# An antibody Fv against a phage protein

The target is a phage protein, or possibly one domain of it: MATQKQVEYVMSLQEQLELEDCEKYTDEQIKAMSHKEVSNVIENYKTSIRNEELYDECMSFGLPNC

The starting Fv is: VH: QVQLVQSGAEVKKPGSSVKVSCKASGGILSVFIHSWVRQAPGQGLEWMGWIFPRRRDTNYAQKFQGRVIITADESSNTAYMELNSLKSEDTAVYYCAKLLFFEVEDDDGKHYTNTMIWGQGTMVTVSS VL: DIVLTQTPLSLPVSLGDQASISCRSSQSFLYDNGKSSVHWYLQKPGQSPKLLIYKNSLLESGVPDRFSGSGSGTDFTLKISRVEAEDLGVYFCSQAPEGLTITFGAGTKLELK

Folding the sequences together gives this model.
């Protein structure tokens, strides 16, 4: 089961991603996740945040190899 | 981790339209670029366009400009590719693919690149 | 638009052979002093393409080290030191140089003699 720290981290990542309400997991849904499930969600969210940063850098600088 | 599951095969008549769906699971669709690529039987890969739903940004290959519409629905976590005015030459397997950006460092410093993670494909057959 | 030209289009081999596949990009002047790169995908029969090599030479996780990639400017090469049966299929190079307009080579079919 997800720890309280894991729940809080997922909630903060969803806020950082500025997800729509329909895209977010609820507090209850996160609490019901296994450690493996919540770890996968966290990893996916972190990858998404980094991907968006790289997209912004690529599009803002007009890099040829994007 | 993230999986892309596409809608089933379709048989269409010339002049009609097709709309292929691509549902993301294990991840949030809107925060990635989703690309569409097709492959005619026995032929190579042909890029059609992409969408970045969160940025409301799209880009279409010149060949398909005016015939392709790529959309996304955040509430269903699903992307769509619609191809209009179908011809027999449009018979192909249509793939959606998640575009991943990452940073690579070499002798000249940091550079950006991208790769794709592909859905299973959707066969669209256009015949009389 | 960029054109990626792959050679050969068909490469018949015996298991254990070394294989070499070429990809040439038409856009040489834009990258005269900069870096350009290709990615390599393998499509096995009945499957979607899977990433093997990104940015010319970096192996995707789980890809055996018998695969290697090299190249710069407009000329890029994928090599297999010893072909195994699981390596058979069609190899595509790809490039996304401007505005994420993605280009693929026509493919090279690695097949048994």
């Amino acid at each position: 089961m997800a720890t309280q720290k894991q729940v809080e981290y997922v909630m903060s990542l969803q806020e950082q991603l500025e997800l729509e309400d329909c895209e977010k997991y609820t507090d209850e849904q996160i609490k019901a996740m296994s450690h493996k499930e919540v770890s996968n969600v966290i990893e996916n969210y972190k990858t998404s945040i980094r991907n968006e940063e790289l997209y912004d850098e690529c599009m803002s600088f007009g890099l040829p190899n994007c | 981790q993230v999986q892309l599951v596409q809608s089933g095969a379709e048989v269409k008549k010339p002049g009609s339209s097709v709309k292929v769906s691509c549902k993301a699971s294990g991840g949030i669709l809107s925060v990635f670029i989703h690309s569409w690529v097709r492959q005619a039987p026995g032929q190579g890969l042909e890029w059609m366009g992409w969408i970045f739903p969160r940025r409301r940004d799209t880009n279409y290959a010149q060949k398909f400009q005016g015939r392709v519409i790529i959309t996304a629905d955040e509430s269903s976590n699903t992307a769509y590719m619609e191809l209009n005015s179908l011809k027999s030459e449009d018979t192909a397997v249509y793939y959606c693919a998640k575009l991943l950006f990452f940073e690579v460092e070499d002798d000249d410093g940091k550079h950006y690149t991208n790769t794709m993670i592909w859905g299973q494909g959707t066969m669209v057959t256009v015949s009389s | 638009d960029i054109v990626l030209t792959q050679t050969p289009l068909s490469l018949p081999v015996s298991l254990g052979d070394q294989a070499s596949i070429s990809c040439r990009s038409s856009q040489s002047f834009l990258y005269d002093n900069g870096k350009s790169s290709v990615h390599w995908y393998l499509q096995k029969p009945g499957q979607s393409p899977k990433l093997l090599i990104y940015k010319n030479s970096l192996l995707e996780s789980g890809v055996p080290d018998r695969f290697s990639g090299s190249g710069s400017g407009t000329d890029f090469t994928l090599k297999i030191s010893r072909v195994e049966a699981e390596d058979l299929g069609v190899y595509f190079c790809s490039q996304a140089p401007e505005g994420l307009t993605i280009t693929f080579g026509a493919g090279t079919k690695l097949e048994l003699k």

The site includes helical residues around L17 and E23, the loop residues E18 and L19, a helical stretch from N40 to F61, and the tail, P64 to C66. Target residues carry no prefix, while H: and L: mark the antibody's heavy and light chains, each numbered sequentially. All structures and binding changes here come from a computational model that assesses predicted interfaces, not from measurement.

## CDR-H2 and the light-chain rim

The first mutant combines H:R55→P, H:F101→I and L:L100→E. H:R55 in CDR-H2 forms salt bridges with E52 and D56, H:F101 in CDR-H3 lies against N51, L54 and Y55, and L:L100 in CDR-L3 touches Y55 and C66. We would expect binding to be far weaker than the starting design's. No reliable pose emerges, but losing a positive charge and adding a negative one plausibly suits this acidic surface poorly.

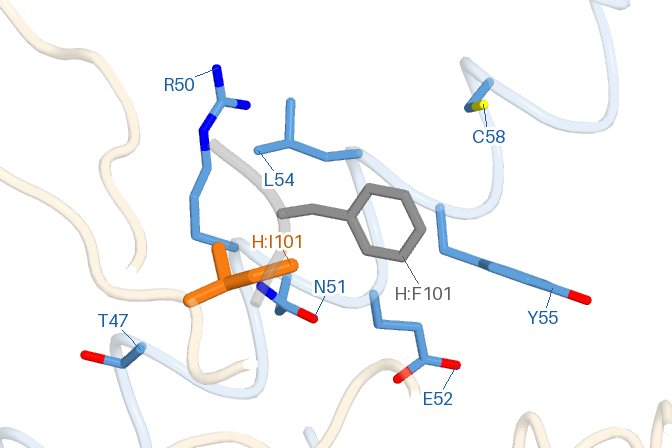
H:F101→I near N51, L54 and Y55, overlaid on the earlier pose, with the old side chain gray, the new one orange and target residues blue. Only one of the repeated predictions is pictured each time, with dashes for its possible hydrogen bonds; the text follows the consensus of the predictions, so the two can differ.

H:R54→K alters a CDR-H2 arginine that hydrogen-bonds to the L17 backbone and pairs with E18 and E52. Against the starting design, this mutant wins on predicted affinity and is carried forward. Lysine keeps those bonds and rests against both glutamates, suggesting that its slimmer tip fits well between them. Elsewhere, H:N114 gains a hydrogen bond to the C66 backbone, while H:D57 loses one to Y55.

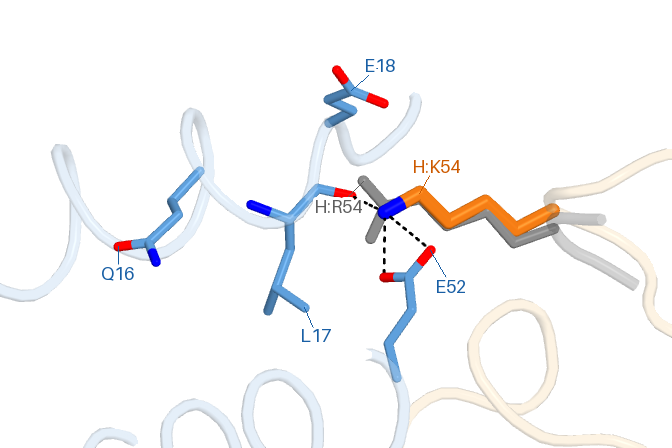
H:R54→K beside L17, E18 and E52.

Next come H:G26→V, H:R55→A and L:Y31→H. The glycine's backbone bonds to N44, the arginine bridges E52 and D56, and the tyrosine leans on P64. The mutant is modelled as a worse binder than the best design so far. Histidine still meets P64, but valine only grazes N44 and alanine makes no lasting contact. The lost salt bridges are a likely, though not isolated, cause.

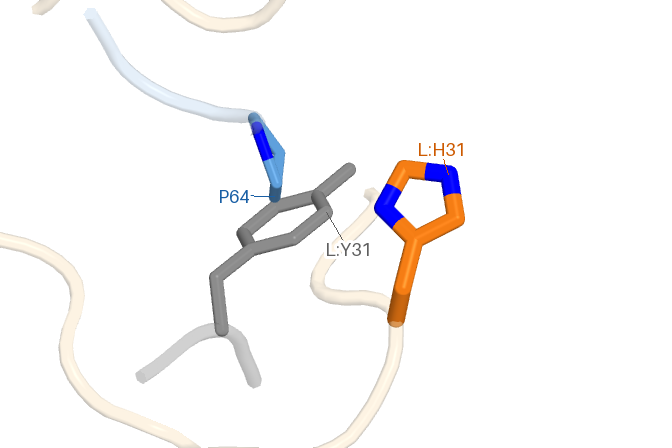
L:Y31→H beside P64, with the old binder overlaid on the new pose.

L:D32→Y replaces a CDR-L1 residue that has no stable partner on the target. The predicted complex seems about as tightly bound, and the substitution is not kept. Tyrosine finds no partner either. The bridge from H:K54 to E18 disappears at no evident cost.

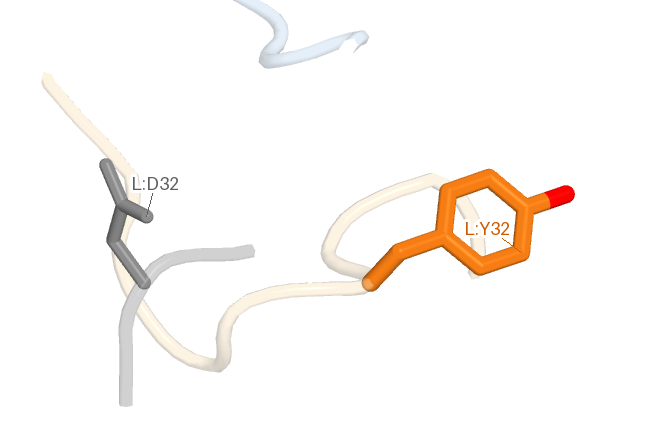
L:D32→Y, with the old binder overlaid on the new pose and no target residue close enough to draw.

## The helices and the tail

H:F32→I, H:F52→P and H:N114→E span all three heavy-chain loops. H:F32 touches S48 and N51, H:F52 meets Y55, and H:N114 bonds to C66. This mutant is predicted to engage the target far less tightly than the best design so far. It cannot be placed with confidence. Proline may distort CDR-H2, and glutamate may be repelled by the chain-ending carboxylate of C66.

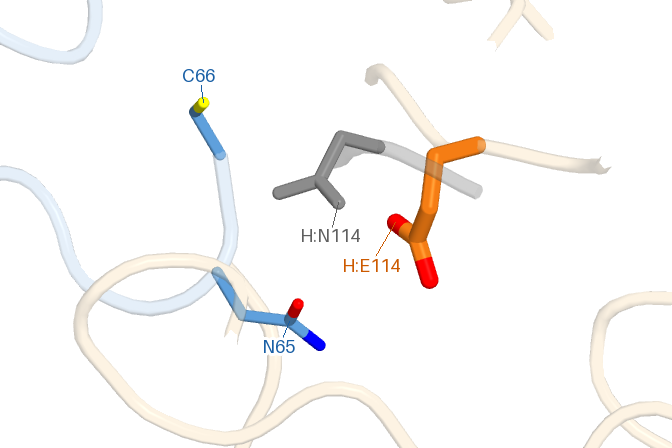
H:N114→E near N65 and C66.

In the mutant with H:S30→Y, H:N114→S and L:Q95→T, the original residues respectively bond to E23, bond to C66 and brush N65. Computed affinity falls sharply. Tyrosine lies against E23 without a hydrogen bond, serine hardly reaches C66, and threonine remains marginal. H:Y112 also loses its bond to E57, so several lost polar contacts probably share the blame.

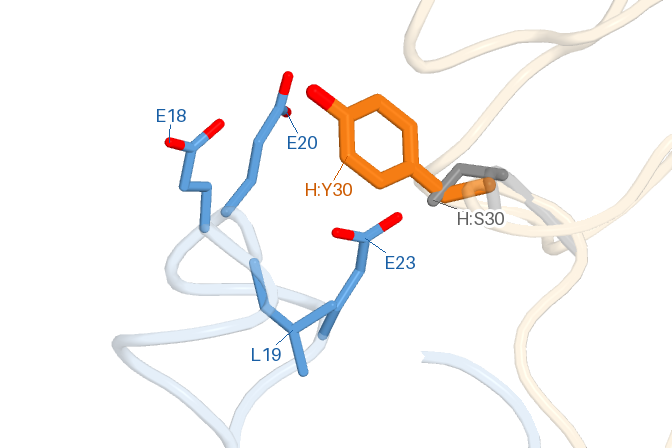
H:S30→Y near L19, E20 and E23.

L:F29→W enlarges a CDR-L1 ring that rests on P64. We would expect binding on par with the best design so far, which stays in place. Tryptophan loses the P64 contact, suggesting that it contributes little.

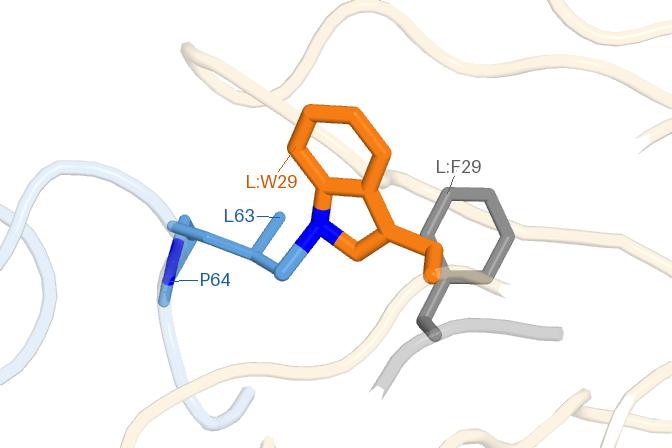
L:F29→W near L63 and P64.

H:F52→L, H:R55→E and H:N114→S change the ring against Y55, the charge facing E52 and D56, and the amide bonded to C66. Against the best design so far, the mutant loses heavily on predicted affinity. Its pose is uncertain, but placing a glutamate beside two acidic side chains is a likely source of repulsion.

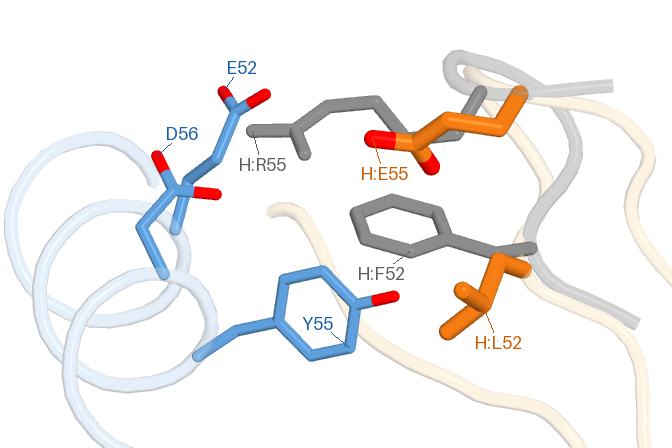
H:R55→E and H:F52→L near E52, Y55 and D56, overlaid on the earlier pose.

Another mutant carries H:S30→T, H:Y112→F and L:G99→L. H:S30 bonds to E23; H:Y112 in CDR-H3 bonds to E57 and touches L54, C58 and L63; L:G99 has no regular contact. It is modelled as a worse binder than the best design so far. Threonine preserves the E23 bond and leucine reaches M59, but phenylalanine loses the E57 bond along with C58 and L63. A backbone bond between L:A96 and N65 also goes. The missing hydroxyl or a less flexible CDR-L3 could be responsible.

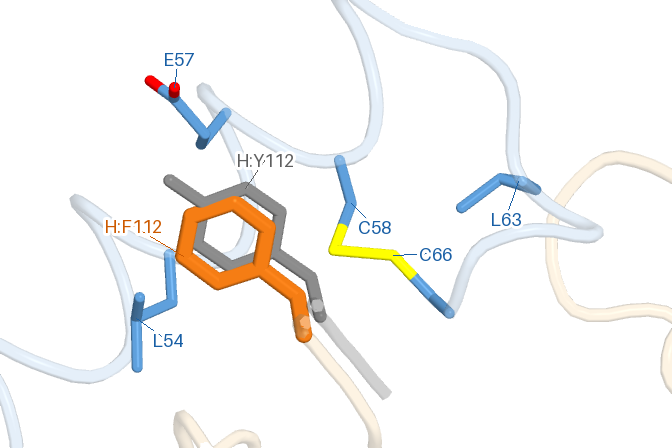
H:Y112→F among L54, E57, C58 and L63.

## The surface around L54 and Y55

Consider H:F101→I with H:F102→P and L:P97→L. H:F101 bonds through its backbone to N51 and covers L54, Y55, C58 and C66, while the other two only skim L54 and P64, respectively. The predicted complex seems more loosely bound. Isoleucine bonds to R50 instead and no longer reaches Y55, C58 or C66, and neither of the other new residues gains a contact. The adjacent proline may be reshaping CDR-H3.

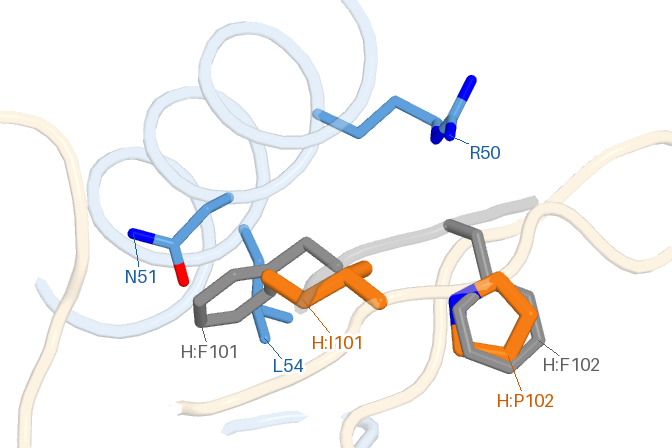
H:F101→I and H:F102→P near R50, N51 and L54, with the old binder overlaid on the new pose.

H:F52→Y adds a hydroxyl to the ring facing Y55. The mutant is expected to engage the target about as tightly as the best design so far, and is not kept. Tyrosine meets Y55 too, so the shared ring probably matters more than the hydroxyl.

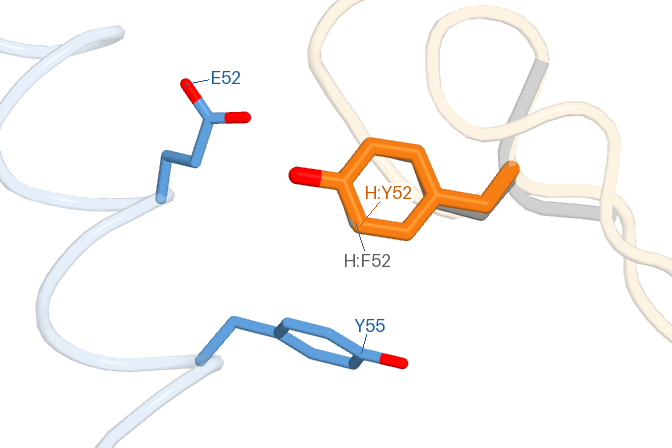
H:F52→Y beside E52 and Y55.

L:L100→Y enlarges another neighbour of Y55. Predicted affinity drops. Tyrosine leaves Y55 for C58, M59 and C66, and H:N114 loses its bond to C66. The bulkier side chain may crowd the tail where leucine fits comfortably.

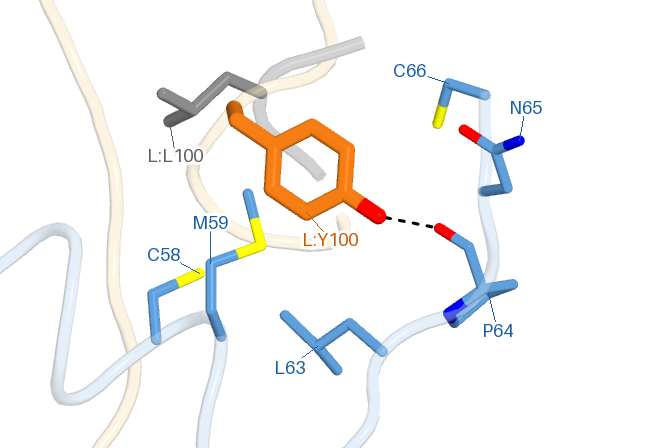
L:L100→Y near C58, M59 and C66, with the old binder overlaid on the new pose.

H:R55→K, H:F101→I and H:E103→R alter the arginine bridging E52 and D56, the ring over L54 and Y55, and a CDR-H3 glutamate paired with R50. We would expect stronger binding than that of the best design so far, and all three substitutions are carried forward. Lysine keeps both salt bridges. Isoleucine retains the backbone bond to N51 and touches L54 and Y55, so its earlier setbacks may reflect the substitutions accompanying it. Arginine lies along L54 and pairs with E57. Reversing this charge plausibly suits the acidic helix, although no mutant tests it alone.

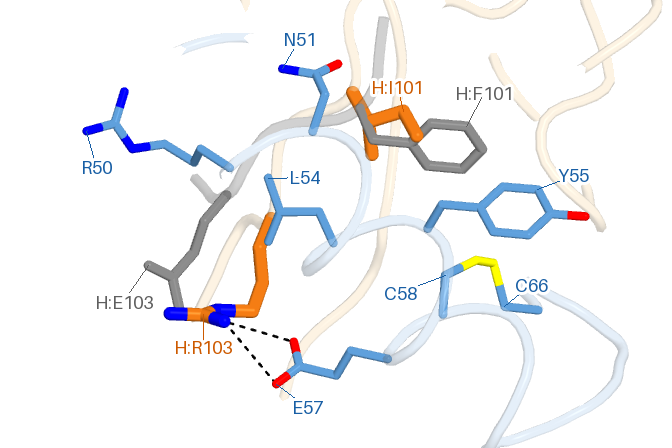
H:F101→I and H:E103→R near R50, N51, L54, Y55 and E57.

## Aromatic contacts from Y55 to the tail

On this background come H:F32→T, H:Y112→R and L:E98→I. H:F32 now lacks a stable contact, H:Y112 bonds to E57 and touches C58, F61 and C66, and L:E98 lies against P64 and N65. Against the best design so far, the mutant loses on predicted affinity. Threonine grazes S48, arginine pairs with E57 but leaves F61, and isoleucine shifts to Y55 and C66. An added salt bridge apparently cannot offset the altered packing.

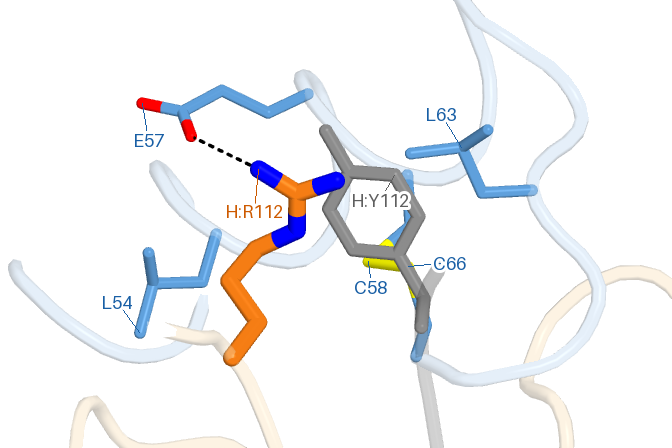
H:Y112→R near L54, E57, C58 and C66, with the old binder overlaid on the new pose.

H:F52→Y returns in this setting, where phenylalanine still faces Y55. The mutant is modelled as about as good a binder as the best design so far, and is not kept. The contacts are unchanged, again suggesting that the hydroxyl adds little.

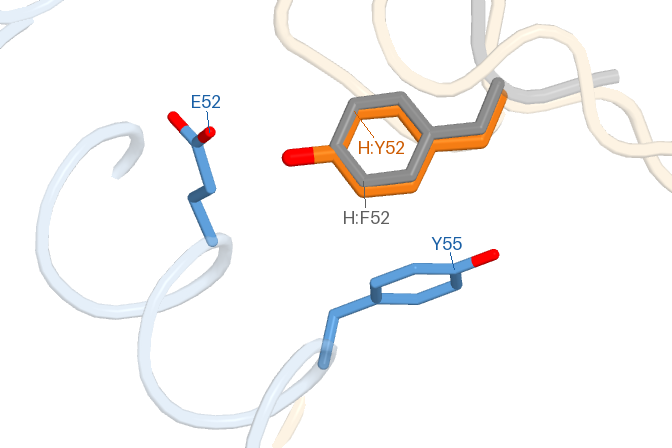
H:F52→Y with E52 and Y55.

L:Y31→F removes the hydroxyl from a CDR-L1 ring that now only brushes P64. The predicted complex seems about as tightly bound, and tyrosine stays. Phenylalanine touches N65 while L:G99 loses a backbone bond to that residue, changes that may cancel.

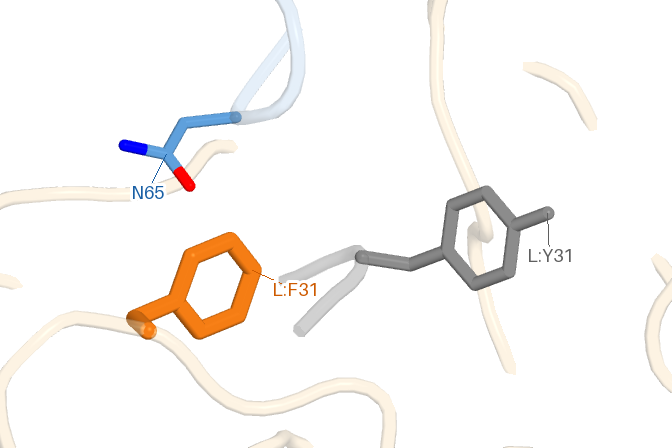
L:Y31→F beside N65, with the old binder overlaid on the new pose.

H:G26→R, H:F52→G and H:Y112→F replace residues that bond to N44, cover Y55 and bond to E57, respectively. This mutant is predicted to engage the target far less tightly than the best design so far. Both hydrogen bonds vanish and glycine scarcely reaches Y55, though phenylalanine still meets E57, C58 and F61. H:W50 and H:P53 move against Y55, apparently without making up for the losses.

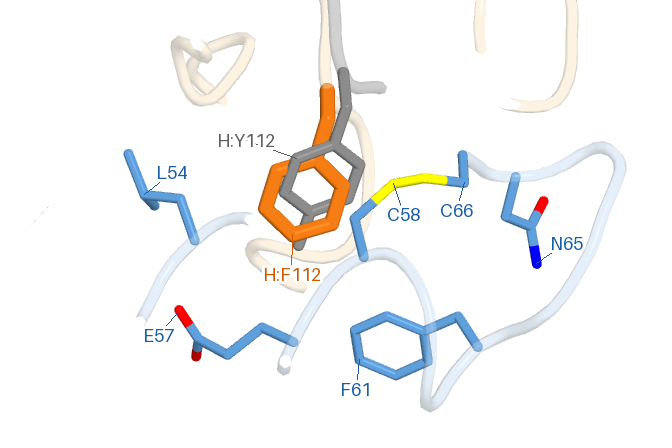
H:Y112→F among E57, C58 and F61.

## The interface as a whole

The best design overall carries H:R54→K, H:R55→K, H:F101→I and H:E103→R. It has a confidently modelled interface and is predicted to bind far more strongly than the starting Fv.

Its sequence is: VH: QVQLVQSGAEVKKPGSSVKVSCKASGGILSVFIHSWVRQAPGQGLEWMGWIFPKKRDTNYAQKFQGRVIITADESSNTAYMELNSLKSEDTAVYYCAKLLIFRVEDDDGKHYTNTMIWGQGTMVTVSS VL: DIVLTQTPLSLPVSLGDQASISCRSSQSFLYDNGKSSVHWYLQKPGQSPKLLIYKNSLLESGVPDRFSGSGSGTDFTLKISRVEAEDLGVYFCSQAPEGLTITFGAGTKLELK

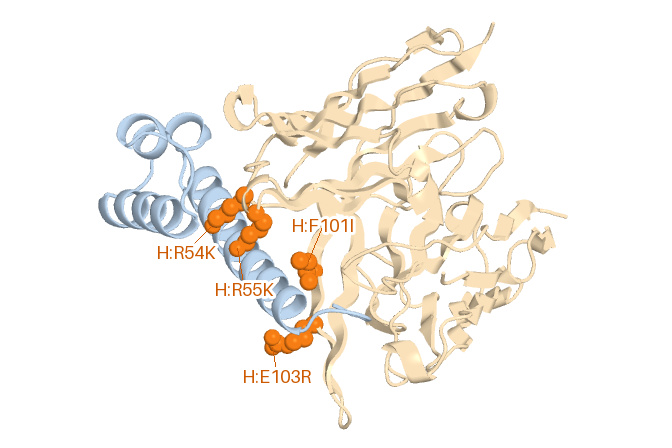
The final complex, with the target pale blue, the binder pale orange and the side chains that differ from the start as orange spheres.

The predictions favor positive charge facing the target's acids: lysine at H:54 for E18 and E52, a basic residue at H:55 for E52 and D56, and probably arginine at H:103 for E57. Around Y55 they favor nonpolar packing, with phenylalanine or tyrosine at H:52, leucine at L:100, and a hydrophobe such as isoleucine at H:101. Evidence from combined substitutions also supports keeping the hydrogen bonds of H:G26, H:S30 and H:Y112, whereas single substitutions in CDR-L1 make little difference.

The predictions disfavor tyrosine at L:100. Less certainly, because these changes occur only in combination, they also disfavor new prolines in CDR-H2 or CDR-H3, loss of the charge at H:55, replacement of H:N114, and new acidic residues facing the site.